How can a small protein grip a surface crowded with arginines? Their positive tips invite salt bridges and hydrogen bonds, while their long, flexible stems offer nonpolar surface for packing. This is the problem posed by a site on a bacterial YlxR domain-containing protein. All structures and binding effects described here are inferred by computation, not observed in experiments.

Target: MSTTSRRTCVGCRAVTSPDQLVRVTTESTAAGPRVVVDLRRQLGGRGAWVHATPRCVDLAIRKRAFNRSFRTAVSAQGLMEQLRVLLPVQEHEHQESESEDHGKPMSAGR

Starting minibinder, 63 residues: GPSEEEQNLEFWKFVAEEAGEEISLEDAKEFREYFQKVPGDDISDEEFNKILNDFLKKVRARQ

Modelled complex:
């Protein structure tokens, strides 16, 4: 696989390396298809790519870009929450826990 | 899970908004079936608009 692959952020439409974007896909739920983060790029199905920022996610939601990407109506409910939980950019309180044996033991502050 | 009718209704709302005009639920259902068969994984905004507009031209021509 070439590192020259390019993907377009569905929010801001910038064409960039996949390393700068997060892949999302859909999962079936009782309420219909829902956009989910595919951090390890191991889930099947169609994908869409987006910067993991509130700006680009909001743009994509407002433009209904995920409906276009997935060829059906999908819910992006909870997508920002997934991104906040899953992404290293949200790891500001974790940094010294980079050593595995101490990465989690400390309570999340206070 | 949601019925196929519920999914078609939600997709109809999306298509009507994107087209900027009223379209029937049956036409939106037809578009959904067509659009799901379009090859490729990355459909650009421009390509979507072309696909939708081409479909709308076919619908209008049927009258």
């Amino acid at each position: 696989m070439s590192t020259t692959s390019r993907r377009t952020c569905v929010g801001c439409r910038a064409v960039t390396s996949p390393d700068q974007l997060v892949r999302v896909t859909t999962e079936s739920t009782a309420a219909g298809p829902r956009v989910v983060v595919d951090l390890r790029r191991q889930l099947g199905g169609r994908g869409a790519w987006v910067h993991a920022t509130p700006r680009c996610v909001d743009l994509a939601i407002r433009k209904r870009a995920f409906n276009r990407s997935f060829r059906t109506a999908v819910s992006a409910q909870g997508l920002m929450e997934q991104l906040r939980v899953l992404l290293p950019v949200q790891e500001h309180e974790h940094q010294e826990s980079e050593s595995e044996d101490h990465g989690k033991p400390m309570s999340a502050g206070r | 899970g949601p019925s196929e009718e519920e999914q078609n209704l939600e997709f109809w709302k999306f298509v009507a908004e994107e087209a900027g005009e009223e379209i029937s639920l049956e036409d939106a259902k037809e578009f959904r079936e067509y659009f799901q068969k379009v090859p490729g994984d990355d459909i650009s905004d421009e390509e979507f608009n072309k696909i939708l507009n081409d479909f709308l031209k076919k619908v209008r021509a049927r009258q």

Each step makes substitutions in the working design, the best binder so far.

What happens when Glu17Gln and Gln36Glu move a negative charge from the binder's first helix to its second?

Prediction: The variant is expected to be a weaker binder. Glu17 forms a salt bridge with target Arg64 that neutral glutamine cannot keep, while Gln36 only grazes the target. The variant has no reliable modelled placement, so its new contacts are unknown.

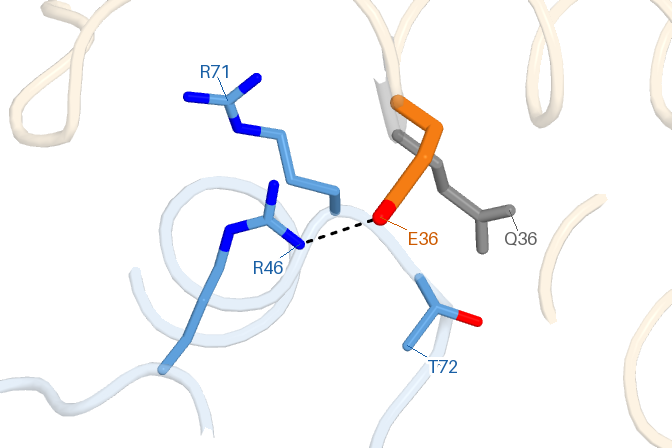
Gln36Glu is shown near target Arg46, Arg71 and Thr72, with the old side chain gray, the new one orange and target residues blue. Dashes in these pictures mark polar contacts in a single prediction; only those that persist from model to model count as bonds in the text.

How does the first helix respond to Phe14Tyr and Glu18Phe?

Prediction: These substitutions are predicted to impair binding. Phe14 rests against target Arg64, Asn67 and Arg68, and Glu18 pairs with Arg68. No convincing complex emerges, perhaps because the charge pair is lost or the added hydroxyl fits poorly.

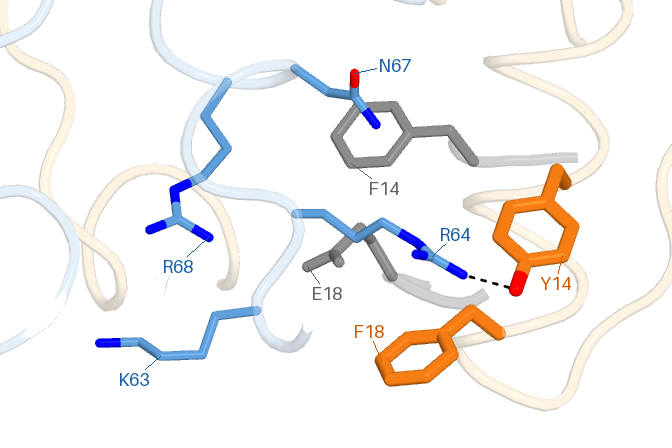
Phe14Tyr and Glu18Phe are shown with target Lys63, Arg64, Asn67 and Arg68.

What about the conservative set Glu17Gln, Glu18Asp and Arg32Lys?

Prediction: A weaker binder is expected. The original side chains bond with target Arg64, Arg68 and Thr72, respectively. Neutralizing one and shortening the others may disrupt these links, though the variant's position is uncertain.

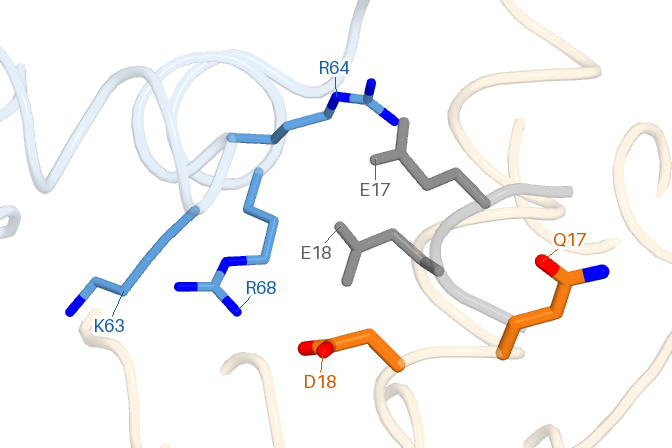
Glu18Asp and Glu17Gln appear beside target Lys63, Arg64 and Arg68.

What does Val15Met do alone?

Prediction: It is predicted to impair binding. Val15, in the first helix, has no lasting target contact, and the variant cannot be placed reliably, so the contacts offer no explanation.

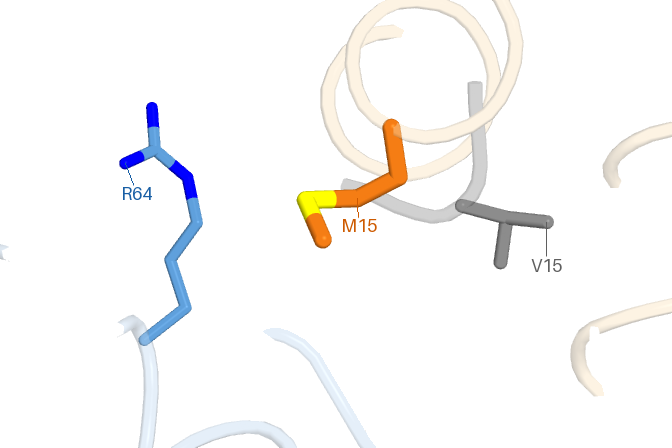
Val15Met is shown near target Arg64.

How do Glu10Met, Gln36Lys and Asp45Asn, one in each helix, fare together?

Prediction: This design is expected to be a weaker binder. Glu10 and Gln36 only brush the target, but Asp45 forms salt bridges with its Lys63 and Arg68. The variant finds no clear placement, possibly because each substitution makes it less negative.

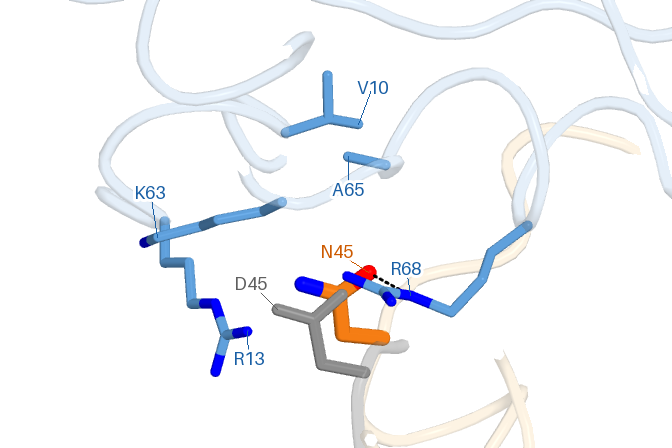
Asp45Asn appears with target Arg13, Lys63 and Arg68.

What follows from Gly1His and Phe14Ser?

Prediction: The pair is predicted to impair binding. Terminal Gly1 hardly reaches the target, whereas Phe14 lies against its Arg64, Asn67 and Arg68. Losing the ring may matter in this arrangement, but no dependable complex shows what replaces it.

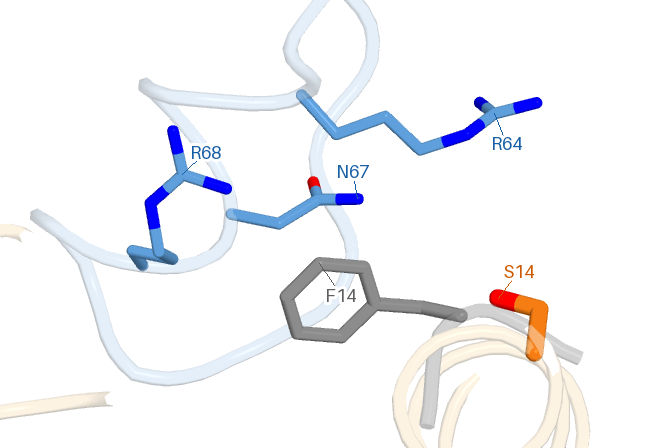
Phe14Ser is overlaid on the earlier design's pose beside target Arg64, Asn67 and Arg68.

Where do Pro2Ile, Glu18Leu and Val38Gln lead?

Prediction: The result is expected to be a weaker binder. In the binder's loops, Pro2 touches target Ala31 and Gly32, and the Val38 backbone bonds to target Arg71. Leucine cannot keep Glu18's salt bridge, one possible cause, but the new contacts are unresolved.

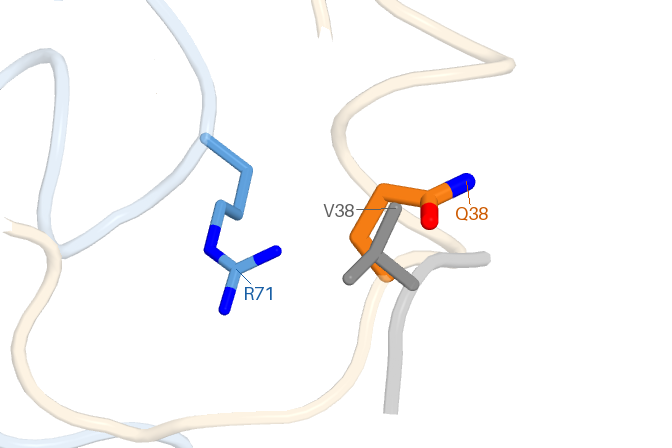
Val38Gln is shown beside target Arg71.

What is the effect of Arg32Leu, Phe35Gln and Ile43Val?

Prediction: Together they are predicted to impair binding. Arg32 hydrogen-bonds to target Thr72, while Phe35 and Ile43 both lean on target Arg71. The variant has no trustworthy placement, perhaps through losing that bond and some nonpolar cover.

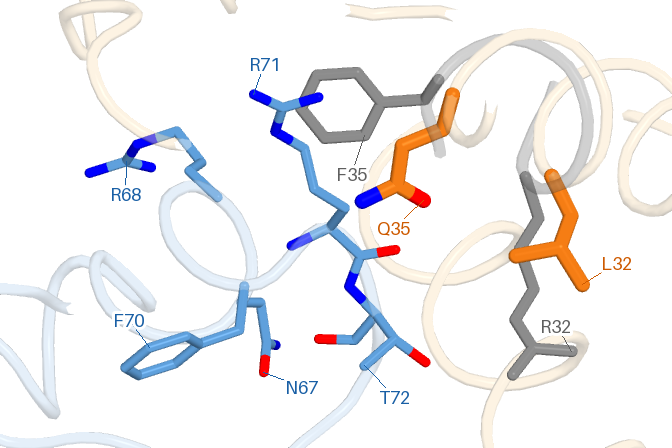
Phe35Gln and Arg32Leu are overlaid on the earlier pose near target Arg68, Arg71 and Thr72.

What if Val15Met comes with Phe35Leu and Asn53Lys?

Prediction: The combination is expected to be a stronger binder, and it replaces the start as the working design. The binder shifts: Met15 packs against target Arg64, while Leu35 stays on Arg71 but leaves Arg68. Lys53 makes no steady contact. Binder Phe11 gains target Asn67 and Ala73, and Trp12 meets target Arg71, although the earlier Glu17 and Glu18 salt bridges and Arg32's hydrogen bond disappear. Methionine's effect thus appears to depend on its companions.

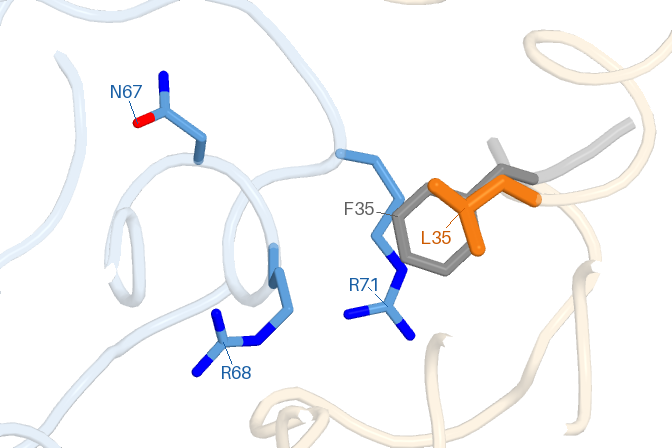
Phe35Leu appears with target Asn67, Arg68 and Arg71.

How does Gln36Arg affect this arrangement?

Prediction: It is predicted to impair binding severely. Gln36, in the second helix, now hydrogen-bonds to target Arg46 and the backbone of Arg71, and packs against Arg71. A longer, positive side chain probably fits badly between these arginines, and no credible complex emerges.

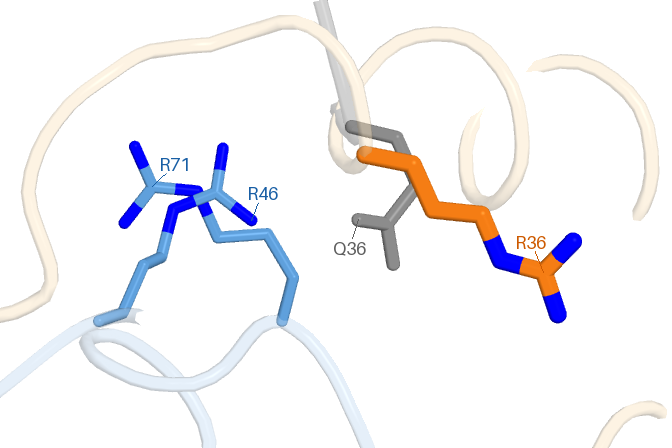
Gln36Arg is overlaid on the earlier pose with target Arg46 and Arg71.

What comes of Gln7Arg, Phe14Ser and Asp45Glu?

Prediction: This step is predicted to improve binding, and all three substitutions are kept. Arg7 grazes target Ala31, Ser14 gives up packing on Arg64, and Glu45 trades a salt bridge with Arg68 for slight contact. The benefit may lie elsewhere, as binder Glu4 settles on target Gly32 and binder Asn8 bonds to the target's Ala73 backbone.

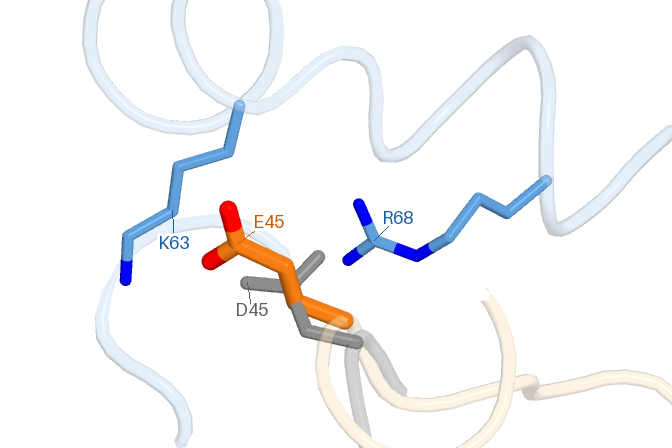
Asp45Glu is shown with target Lys63 and Arg68.

Do Glu10Met and Asn49Ala change anything?

Prediction: A stronger binder is expected, so both join the working design. Neither helical position has steady target contact before or after, suggesting an indirect effect. Binder Ser14 gains a hydrogen bond to target Arg64, and the Val38 and Gly40 backbones bond to target Arg46, while Glu4's packing and Asn8's hydrogen bonds lapse.

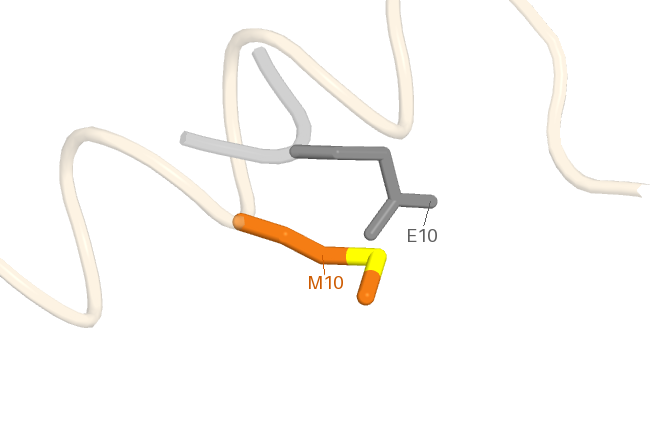
Glu10Met is shown with no target residue close enough to draw.

How do Glu18Gln, Asp41Glu and Glu45Arg play out?

Prediction: The variant is expected to be a much weaker binder. Gln18 loses the salt bridge that Glu18 now makes with target Arg64, and Arg45 puts positive charge near target Lys63. In the loop, Glu41 keeps its hydrogen bonds but packs on target Gly47 instead of Arg46. Poorer charge matching is a plausible cause.

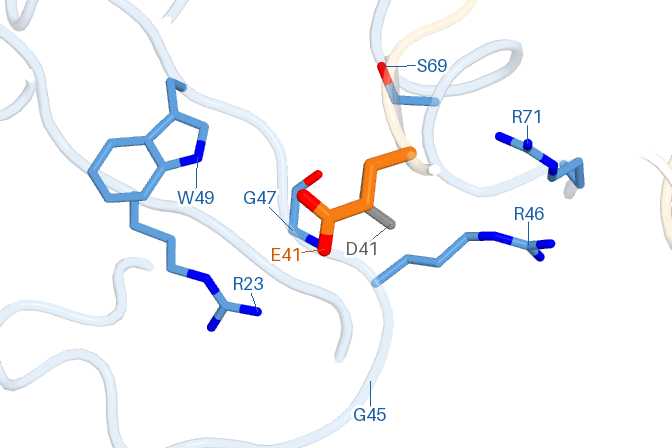
Asp41Glu appears among target residues including Arg46, Gly47 and Arg71.

What do Phe11Leu, Glu18Gln and Ile43Leu bring?

Prediction: They are predicted to impair binding. Leu11 adds packing on target Arg64, but Gln18 reduces the salt bridge there to a hydrogen bond, and Leu43 stops packing on target Arg68. These losses seem to outweigh the contacts gained.

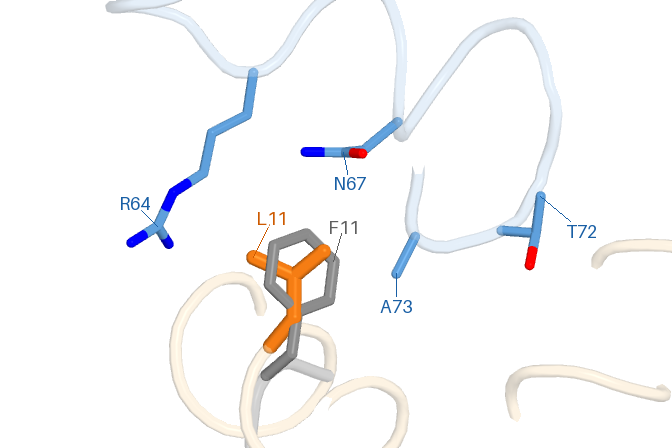
Phe11Leu is shown with target Arg64, Asn67, Thr72 and Ala73.

And Phe11Thr by itself?

Prediction: This substitution is predicted to improve binding and is carried forward. Threonine keeps contact with target Ala73 but releases Asn67. Binder Glu4 regains target Gly32, and Asn8 again bonds to target Thr72 and Ala73, suggesting that the smaller side chain lets the first helix seat better.

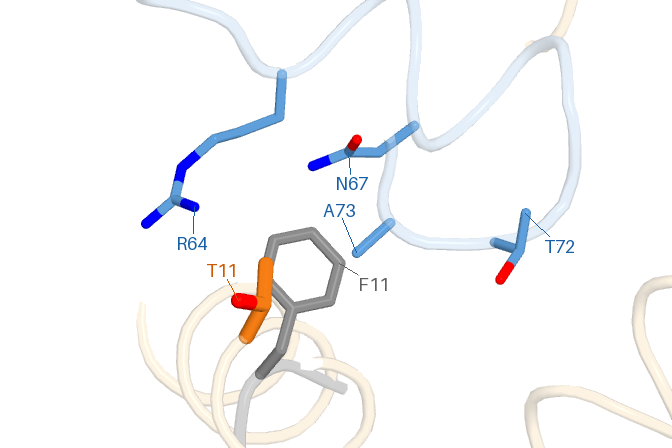
Phe11Thr is shown with target Arg64, Asn67, Thr72 and Ala73.

What results from Glu18Gln, Arg32Ala and Phe48Tyr?

Prediction: A far weaker binder is expected. Gln18 forfeits the salt bridge to target Arg64, and Ala32 no longer reaches target Thr72, while Tyr48 packs on Arg68 as phenylalanine does. Either loss could contribute, as could the added hydroxyl.

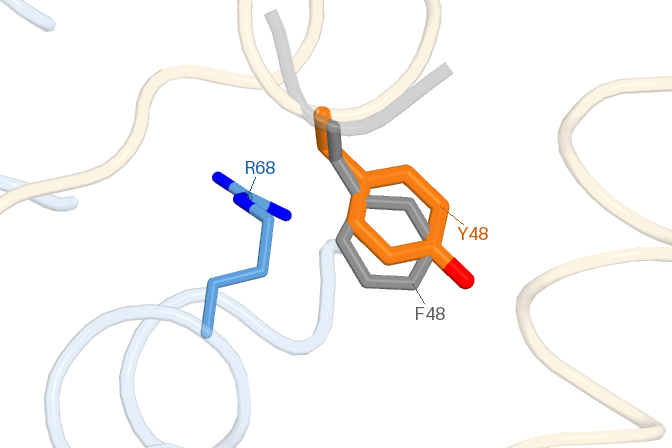
Phe48Tyr appears beside target Arg68.

How does the binder's loop take Val38Tyr?

Prediction: Binding is predicted to stay about the same, and the working design keeps valine. Both residues bond to target Arg46 and Arg71 through their backbone, which may explain the tolerance, although binder Trp12, Gly40 and Asp41 lose some contact.

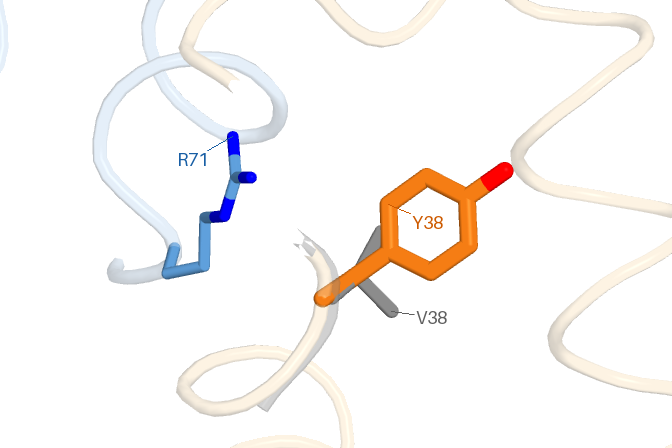
Val38Tyr is shown beside target Arg71.

The best design carries Gln7Arg, Glu10Met, Phe11Thr, Phe14Ser, Val15Met, Phe35Leu, Asp45Glu, Asn49Ala and Asn53Lys. It is expected to be a much stronger binder than the start, with a confidently modelled interface.

Final sequence: GPSEEERNLMTWKSMAEEAGEEISLEDAKEFREYLQKVPGDDISEEEFAKILKDFLKKVRARQ

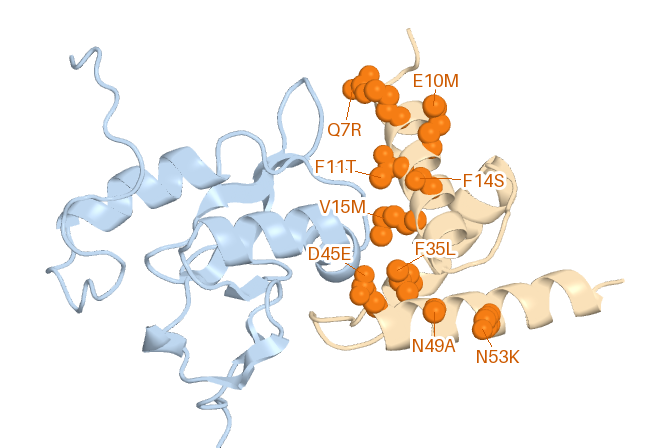
The final complex shows the target in pale blue and the binder in pale orange, with side chains that differ from the start as orange spheres.

The predictions favor a binder that both packs against the target's arginines and bonds to them. Binder Trp12, Leu35, Gln36 and Ile43 surround target Arg71, while Gln36 and the loop backbone at Val38 and Gly40 hydrogen-bond to it and to Arg46. Target Arg64 takes nonpolar Met15, hydroxyl-bearing Ser14 and acidic Glu18. Binder Ile43, Glu45 and Phe48 cover target Arg68, and Asp42 pairs with target Arg13. Near target Ala73, small Thr11 is preferred to phenylalanine, with the amide of Asn8 bonding alongside.

The predictions discourage arginine at binder position 36 and, less directly, positive charge at 45 or a neutral residue at 18, both tested only in combinations. They also favor judging substitutions in context, since Val15Met and Phe14Ser each appear in a rejected variant as well as in the best design.